The surface that the binder covers is mostly helical and belongs to a HAMP domain-containing protein from Nostoc. The binder is a 63-residue minibinder with two helices. All structures here are computed, and every gain or loss in binding is a prediction rather than a measurement.

Target: MSLSIAIATLLAIYTSQAIARPIQAVTHVAQQVTEESNFDLQAPVTTNDEVGILVTSLNRLILEVQQLITVQNDANEQLEVYSQVLEEKVRERTRELNEKNLSLKMALEELRCTQPQVGETEENSDKT

Starting binder: MNDSDSSEEEKLKAISSLISIISLGLDILDKIDKLGDGPKAEIAKASAIEVIEISISLIYDIL

Folding the sequences together gives this model.
């Protein structure tokens, strides 16, 4: 059997990998970036042809997406700060309204105590 | 330079990989829409379209 078939098979496999291998390496890095959300990864630029241009463009895309993620995280942090400021303002306004409500209740109580009724004694019509 | 006459199988493997890169570019376009609007998002979309266009161009070169 066939040493020559084995050799031909190995040569075909090697030749296939030499042509497809740079593109497959780029695909592997791109898949890792997407699946692991690891935008710190970059594919090596190993050729000077259109495949090399593809790798360079992909690496730039990865960096631009990383920058977008950073901007989104900064915006979320700012929303947390604004939420804290709003919460404090609501708390302060609620306190002011409660104090005003208490002051109104005290004033109403003073008006009741100063009504022109027989001073120290309450009169019930029921006496009664 | 490489005359080749690469085998049909080698062409199909390269095309399959390029289709995967195009699919990735489309997934990244969708992700960019979820990350926000603005000049940086538009630059990132343009870069994704460039990756897709180069991948399509490479498929034509192989065919």
């Amino acid at each position: 059997m066939s040493l020559s078939i084995a050799i031909a098979t190995l040569l075909a496999i090697y030749t296939s990998q030499a042509i497809a291998r740079p593109i497959q390496a780029v695909t592997h890095v791109a898949q890792q970036v997407t699946e692991e959300s690891n935008f710190d990864l970059q594919a090596p630029v190993t050729t000077n042809d259109e495949v090399g241009i593809l790798v360079t463009s992909l690496n730039r895309l990865i960096l631009e997406v990383q920058q977008l993620i950073t901007v989104q995280n900064d915006a979320n942090e700012q929303l947390e700060v604004y939420s804290q400021v709003l919460e404090e303002k609501v708390r302060e306004r609620t306190r002011e309204l409660n104090e005003k409500n208490l002051s109104l209740k005290m004033a109403l109580e003073e008006l009741r105590c100063t009504q022109p009724q027989v001073g120290e004694t309450e009169e019930n019509s029921d006496k009664t | 330079m490489n005359d080749s006459d690469s085998s049909e199988e080698e062409k199909l493997k390269a095309i399959s990989s390029l289709i995967s890169i195009i699919s990735l570019g489309l997934d990244i376009l969708d992700k960019i829409d979820k990350l926000g609007d603005g000049p940086k998002a538009e630059i990132a979309k343009a870069s994704a379209i460039e990756v897709i266009e180069i991948s399509i161009s490479l498929i034509y070169d192989i065919l």

Each mutant is compared with the parent sequence, meaning the best design so far. Changes always refer to binder residues.

The starting binder has no reliable placement on the target, so no contacts can be assigned. What does L24->H/I43->K/A44->F do, with one change in helix 1 and two in helix 2?

Result: It is predicted to impair binding. The placement stays uncertain, leaving no contacts to explain why.

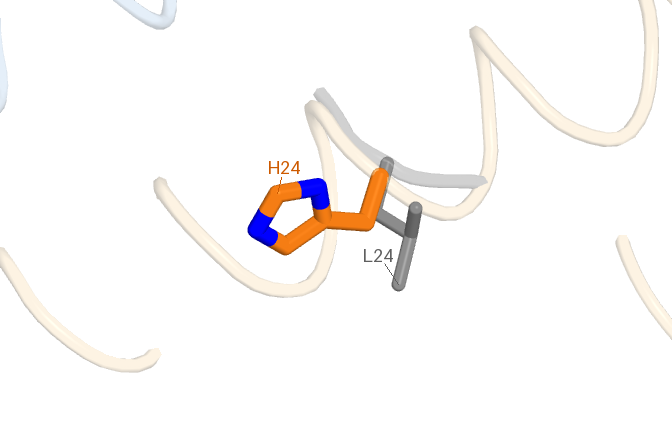
L24->H, with no target residue near enough to draw; close-ups show old side chains in gray, new ones in orange and target residues in blue. Here and below, any dashes link polar atoms that lie close in one sampled model; the description keeps to bonds found in a majority of the models.

Does D3->H, which removes a negative charge from the binder's opening loop, make a difference?

Result: It is predicted to be harmless but no help, and the binder remains unplaced.

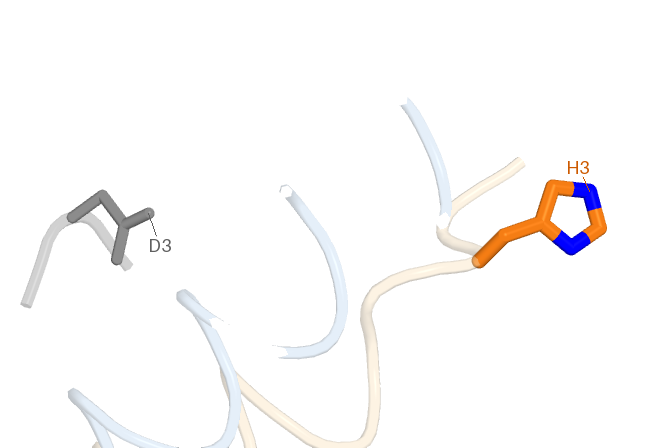
D3->H, with no target residue near enough to draw.

What about adding a negative charge early in helix 1 with S7->E?

Result: The modelled interaction is essentially unchanged, still without a dependable pose.

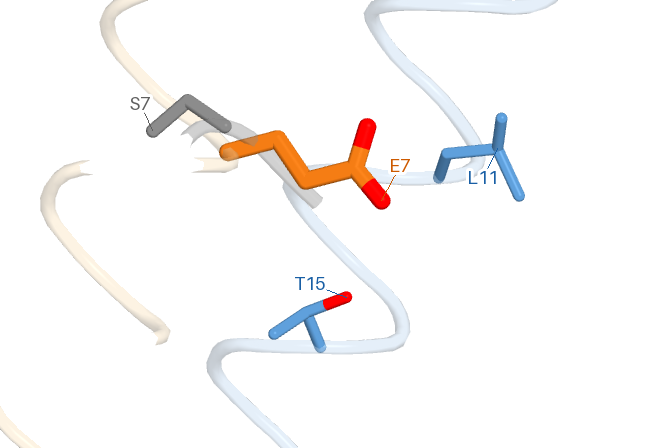
S7->E with target L11 and T15.

How does E10->V/I32->V/E50->N fare, removing an acid from each helix and shortening an isoleucine in helix 1?

Result: This mutant is expected to hurt binding, and offers no trustworthy contacts to interpret.

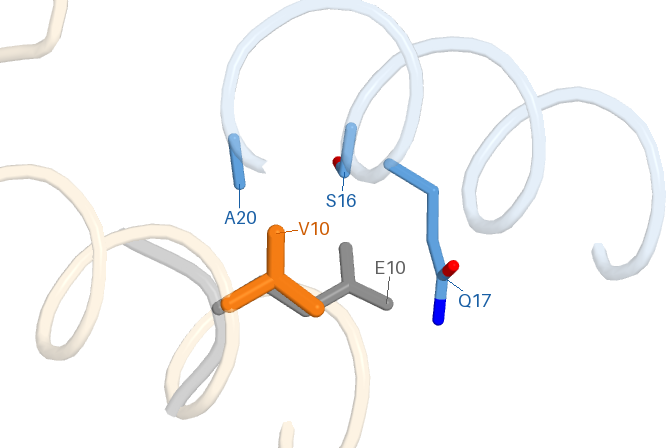
E10->V with target S16, Q17 and A20.

What follows from S17->G/K40->L, which removes a side chain in helix 1 and makes a helix 2 position hydrophobic?

Result: It is predicted to stabilize the complex greatly, and becomes the parent sequence. The binder now has a defined pose. Its G17 makes a backbone hydrogen bond to target T27, and its L40 rests against target Q67, L68 and V71. Glycine may let the helices approach closely, while leucine suits a hydrophobic patch better than lysine, but their contributions cannot be separated.

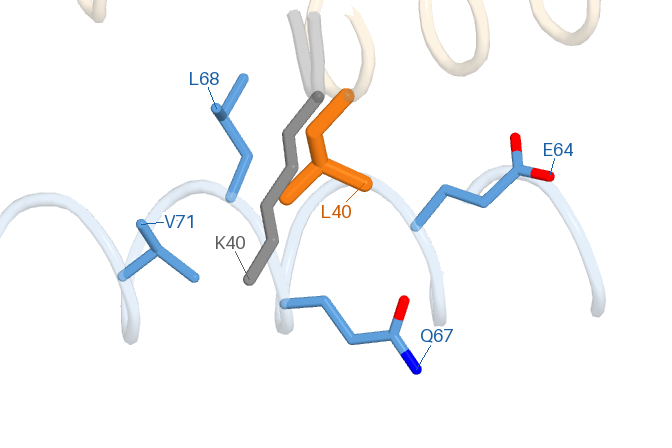
K40->L with target E64, Q67, L68 and V71.

Binder L18 in helix 1 contacts target I23, and binder A48 in helix 2 contacts target L61. What does L18->V/A48->V do?

Result: The modelled interaction gets much weaker and the pose becomes uncertain. Valine favors helices less than either original residue, and may be too short at 18 or too wide at 48.

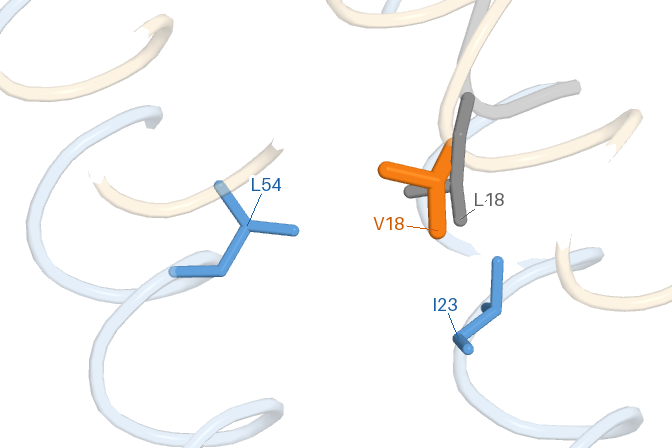
L18->V with target I23 and L54.

Binder L24 lies against target A30 and T34. What happens with an aromatic ring there, in L24->F?

Result: The change is predicted to improve binding and is carried forward. F24 keeps target A30 and trades T34 for V33 and L58, while binder K31 gains contact with target F39. The larger ring probably fills this hydrophobic space more fully.

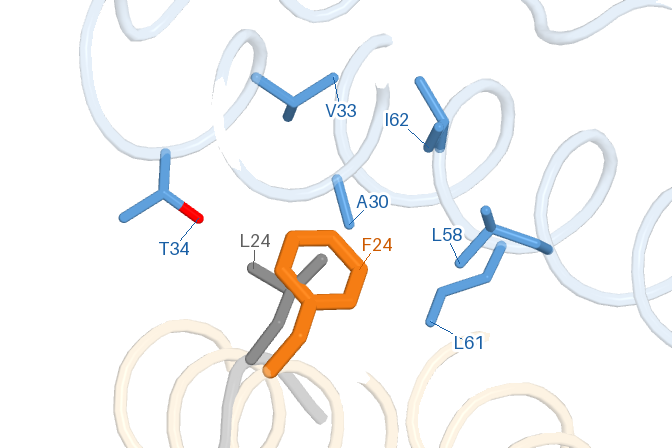
L24->F with target A30, V33, T34 and L58.

Binder I21, in helix 1, touches target V26 and L54, and binder A48 sits on target L61. How does I21->Y/A48->E compare?

Result: It is predicted to be very harmful, leaving no reliable pose. Crowding by tyrosine or a charge pressed against leucine could be responsible.

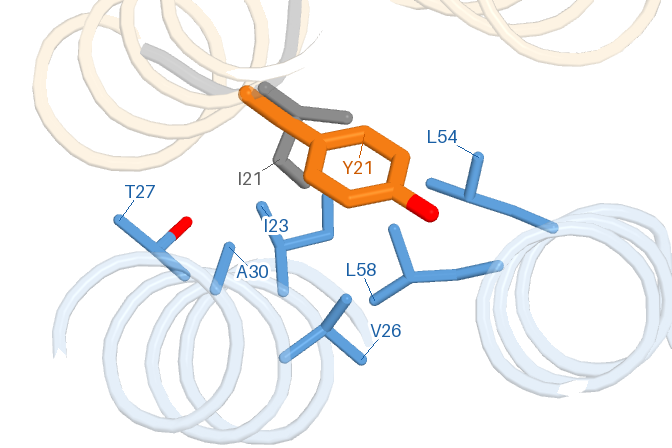
I21->Y with target I23, V26, T27 and L54.

Binder F24 meets target A30, V33 and L58, while binder I54 in helix 2 meets target L54. What comes of F24->Y/I54->L?

Result: Predicted binding is severely impaired. Y24 touches target A30 and T34, losing V33 and L58. The new leucine contacts target I53 and L54, but binder I21 loses target L54. The hydroxyl may keep the ring out of its hydrophobic seat, though the leucine could also contribute.

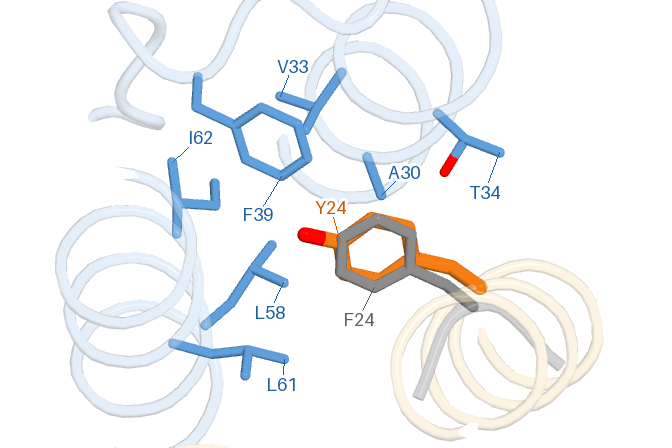
F24->Y with target A30, V33, T34 and L58.

Binder E10 contacts target S16, and binder A44 only grazes target L61 and E64. What is the effect of E10->D/A44->W?

Result: It is predicted to destabilize the complex greatly, and the pose is no longer clear. Tryptophan may not fit where alanine did, although the shortened acid is another possible cause.

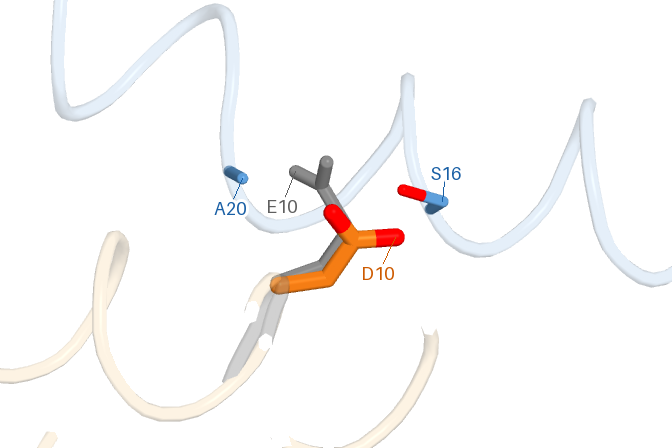
E10->D with target S16 and A20.

Binder I21 rests on target V26 and L54, and binder I43 on target E64. Does I21->L/I43->K alter the outcome?

Result: The pair is predicted to be harmless, without a gain, and is not kept. Both new residues retain the old partners, and added contacts from binder E50 to target S57 and binder I54 to target I53 bring no evident benefit. Leucine seems an adequate substitute at 21.

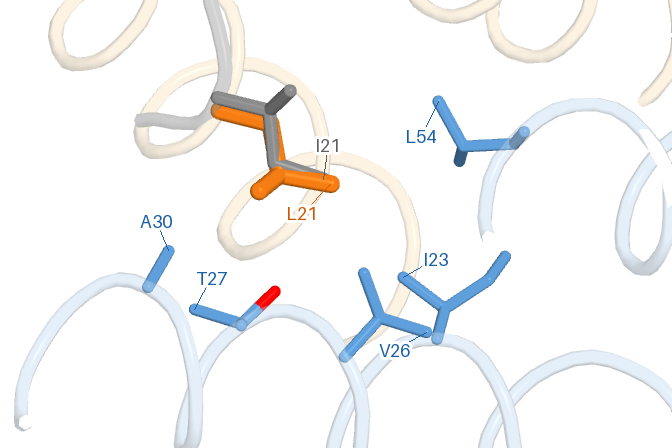
I21->L with target V26 and L54.

Binder S4, in the loop, and S7 have no lasting contacts, whereas binder S47 in helix 2 touches target L61 and hydrogen-bonds to target E64. What does S4->H/S7->E/S47->R do?

Result: It is expected to help binding and becomes the parent sequence. H4 stays free, E7 touches target L11, and R47 stretches along target S57, R60 and L61, with a salt bridge to E64. That reach may outweigh its proximity to the positive target R60 and the loss of binder E50's salt bridge with that residue. No mutant isolates the arginine's share.

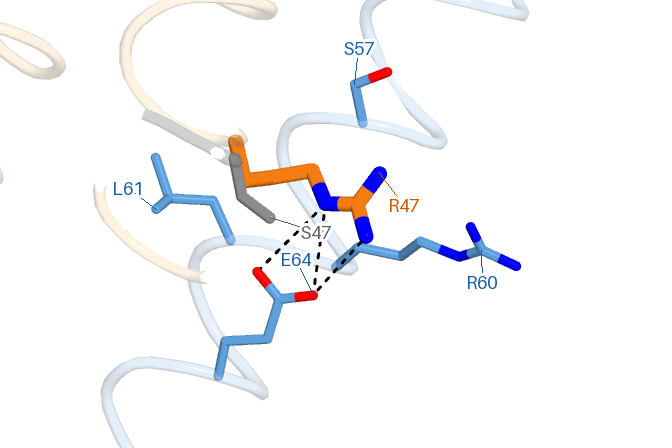
S47->R with target S57, R60, L61 and E64.

Binder I32 covers target V65 and L68, and binder L58, late in helix 2, covers target E50, V51 and L54. How does I32->Q/L58->H fare?

Result: The modelled interaction gets far weaker, with no dependable placement. Both changes put polar groups against largely hydrophobic partners, a likely cost.

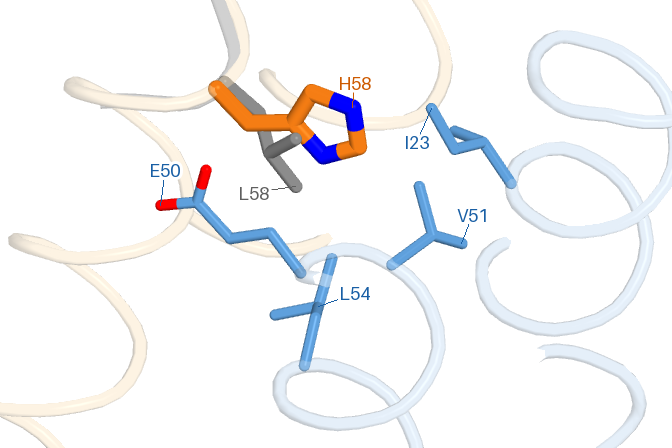
L58->H with target I23, E50, V51 and L54.

Binder E7 touches target L11, binder I21 touches target V26 and L54, and binder V51 in helix 2 touches target S57 and L58. What follows from E7->R/I21->L/V51->W?

Result: It is predicted to impair binding sharply. R7 has no steady partner, and L21 contacts target V26 and T27. W51 spreads over target L54, S57, L58 and L61 and hydrogen-bonds to the L54 backbone. However, binder I43 loses target E64, and binder R47 and E50 lose their links to target S57. The bulky ring may push helix 2 away, though it is not tested alone.

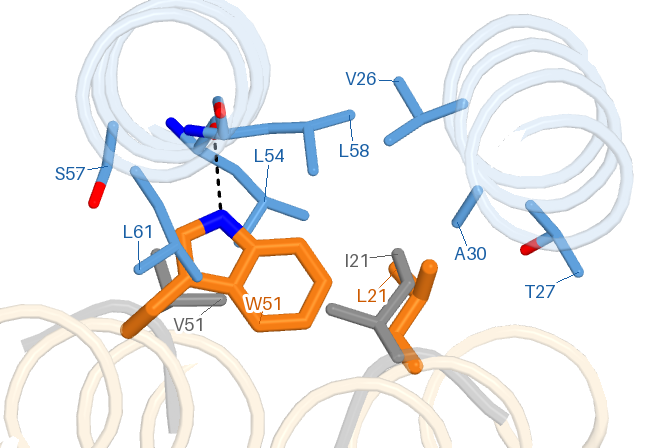
V51->W and I21->L with target V26, T27, L54, S57, L58 and L61.

Binder A44 makes only slight contact with target L61, E64 and L68. What does A44->R do by itself?

Result: It is expected to hurt binding badly, and the pose becomes unreliable. Despite the nearby acid, there is probably too little room, which would also fit the phenylalanine and tryptophan mutants.

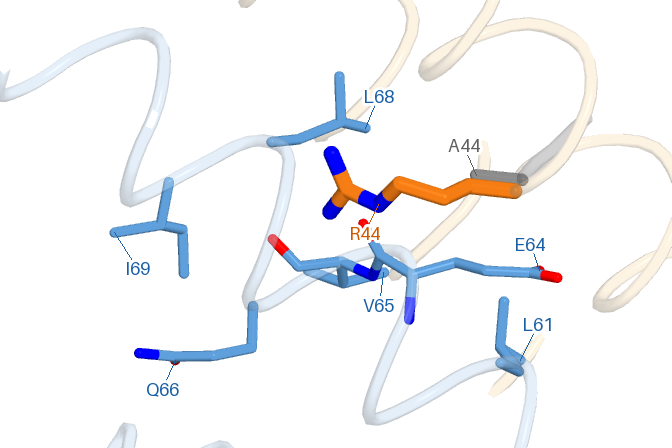
A44->R with target L61, E64, V65 and L68.

Binder F24 sits on target A30, V33 and L58, binder R47 pairs with target E64, and binder S55 in helix 2 brushes target L54. What comes of F24->Q/R47->L/S55->N?

Result: A large destabilization of the complex is predicted, with no clear pose. Giving up both the ring and the salt bridge is a plausible cause.

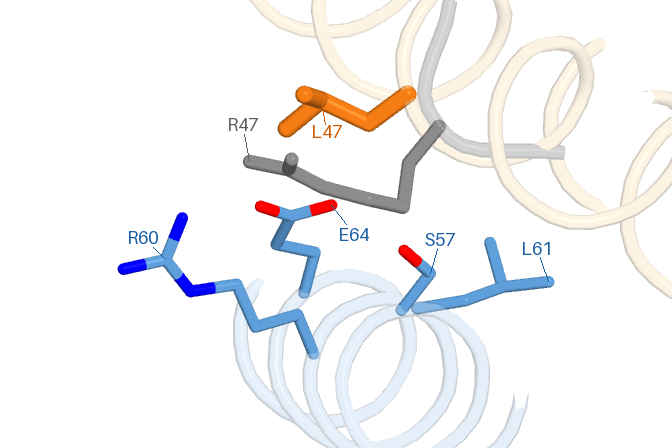
R47->L with target S57, R60, L61 and E64.

Binder G17 has its backbone hydrogen bond to target T27, and binder L35 in helix 1 contacts target L68 and I69. How does G17->S/L35->K compare?

Result: It is predicted to be harmful. S17 keeps the hydrogen bond and touches target I23 and T27, but K35 finds no steady partner. Binder I28 shifts from target L61 to V65, while binder K31 loses target F39 and binder I32 loses target V65. These nearby losses point toward the lysine, without clearing the serine.

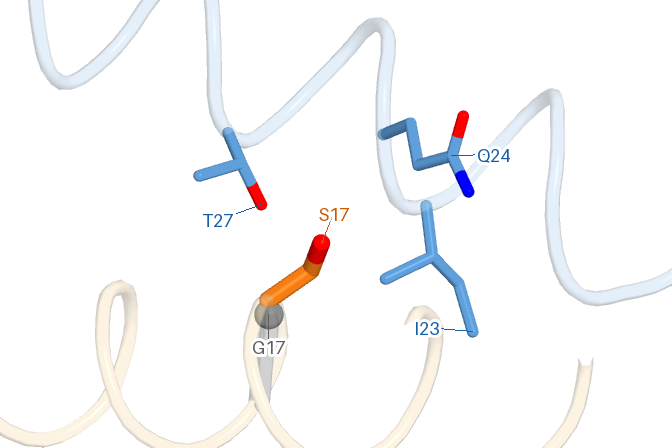
G17->S with target I23, Q24 and T27.

In helix 1, binder K11 and K34 skim target T15 and Q72, respectively, and in helix 2, binder S57 hydrogen-bonds to target E50. What does K11->L/K34->R/S57->K do?

Result: The modelled interaction stays about as strong, so the parent sequence stands. L11 settles on target T15, R34 still skims target Q72, and K57 forms a salt bridge with target E50, which is no longer close to binder D61. Solvent exposure may blunt these apparent gains.

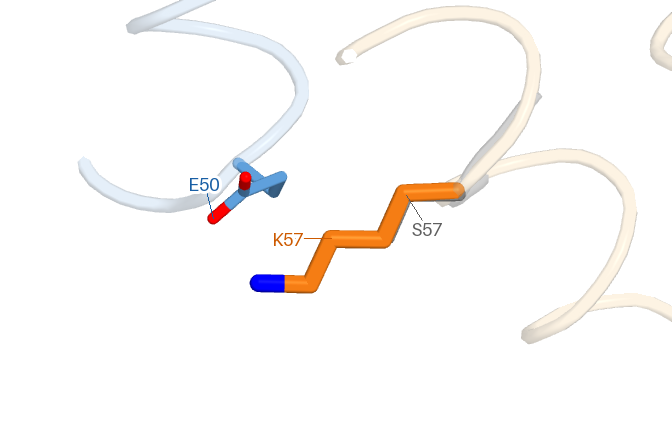
S57->K with target E50.

Binder I28, within helix 1, contacts target F39 and L61. What happens with I28->P?

Result: It is predicted to destabilize the complex severely, leaving the placement uncertain. Proline lacks the backbone NH that a helix needs, so it probably distorts helix 1 as well as removing hydrophobic contact.

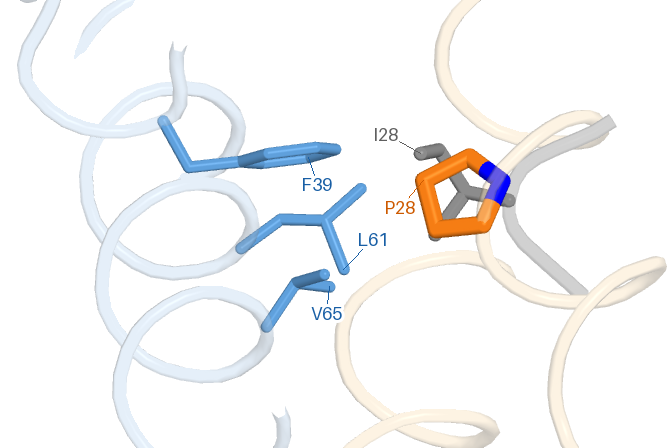
I28->P with target F39, L61 and V65.

The best design carries S4->H/S7->E/S17->G/L24->F/K40->L/S47->R. It is predicted to bind far better than the start, with a confidently modelled interface.

Final binder: MNDHDSEEEEKLKAISGLISIISFGLDILDKIDKLGDGPLAEIAKARAIEVIEISISLIYDIL

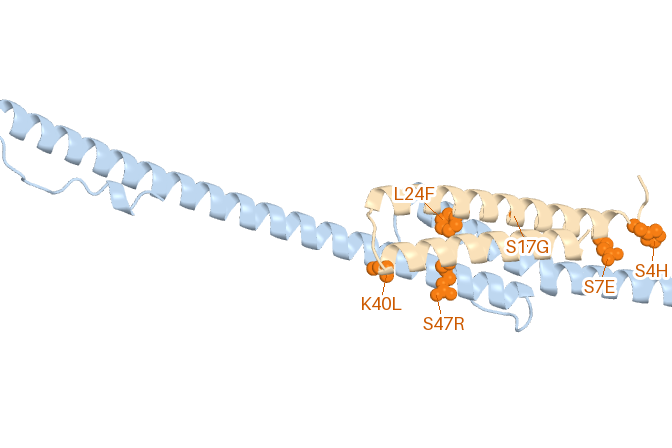
The final complex, with the target in pale blue, the binder in pale orange and side chains that differ from the start as orange spheres.

For this target, the predictions favor hydrophobic coverage from both binder helices. Helix 1 supplies leucine at 18 for target I23, isoleucine or leucine at 21 for target V26 and L54, and phenylalanine at 24 for target A30, V33 and L58. Aliphatic residues at binder 28, 32, 35 and 40 cover target F39 and the stretch from L61 to I69, while those at binder 51, 54 and 58 gather around target L54 and L58.

The predictions also favor small residues at close approaches, with glycine at binder 17 and alanine at 44 and 48, and an arginine at binder 47 facing target E64. Many of these preferences rest on combined changes and remain tentative. Avoid bulk at binder 44 and probably 51, polar groups at the hydrophobic positions, and proline within helix 1. An extra salt bridge or a larger contact patch does not by itself ensure better predicted binding.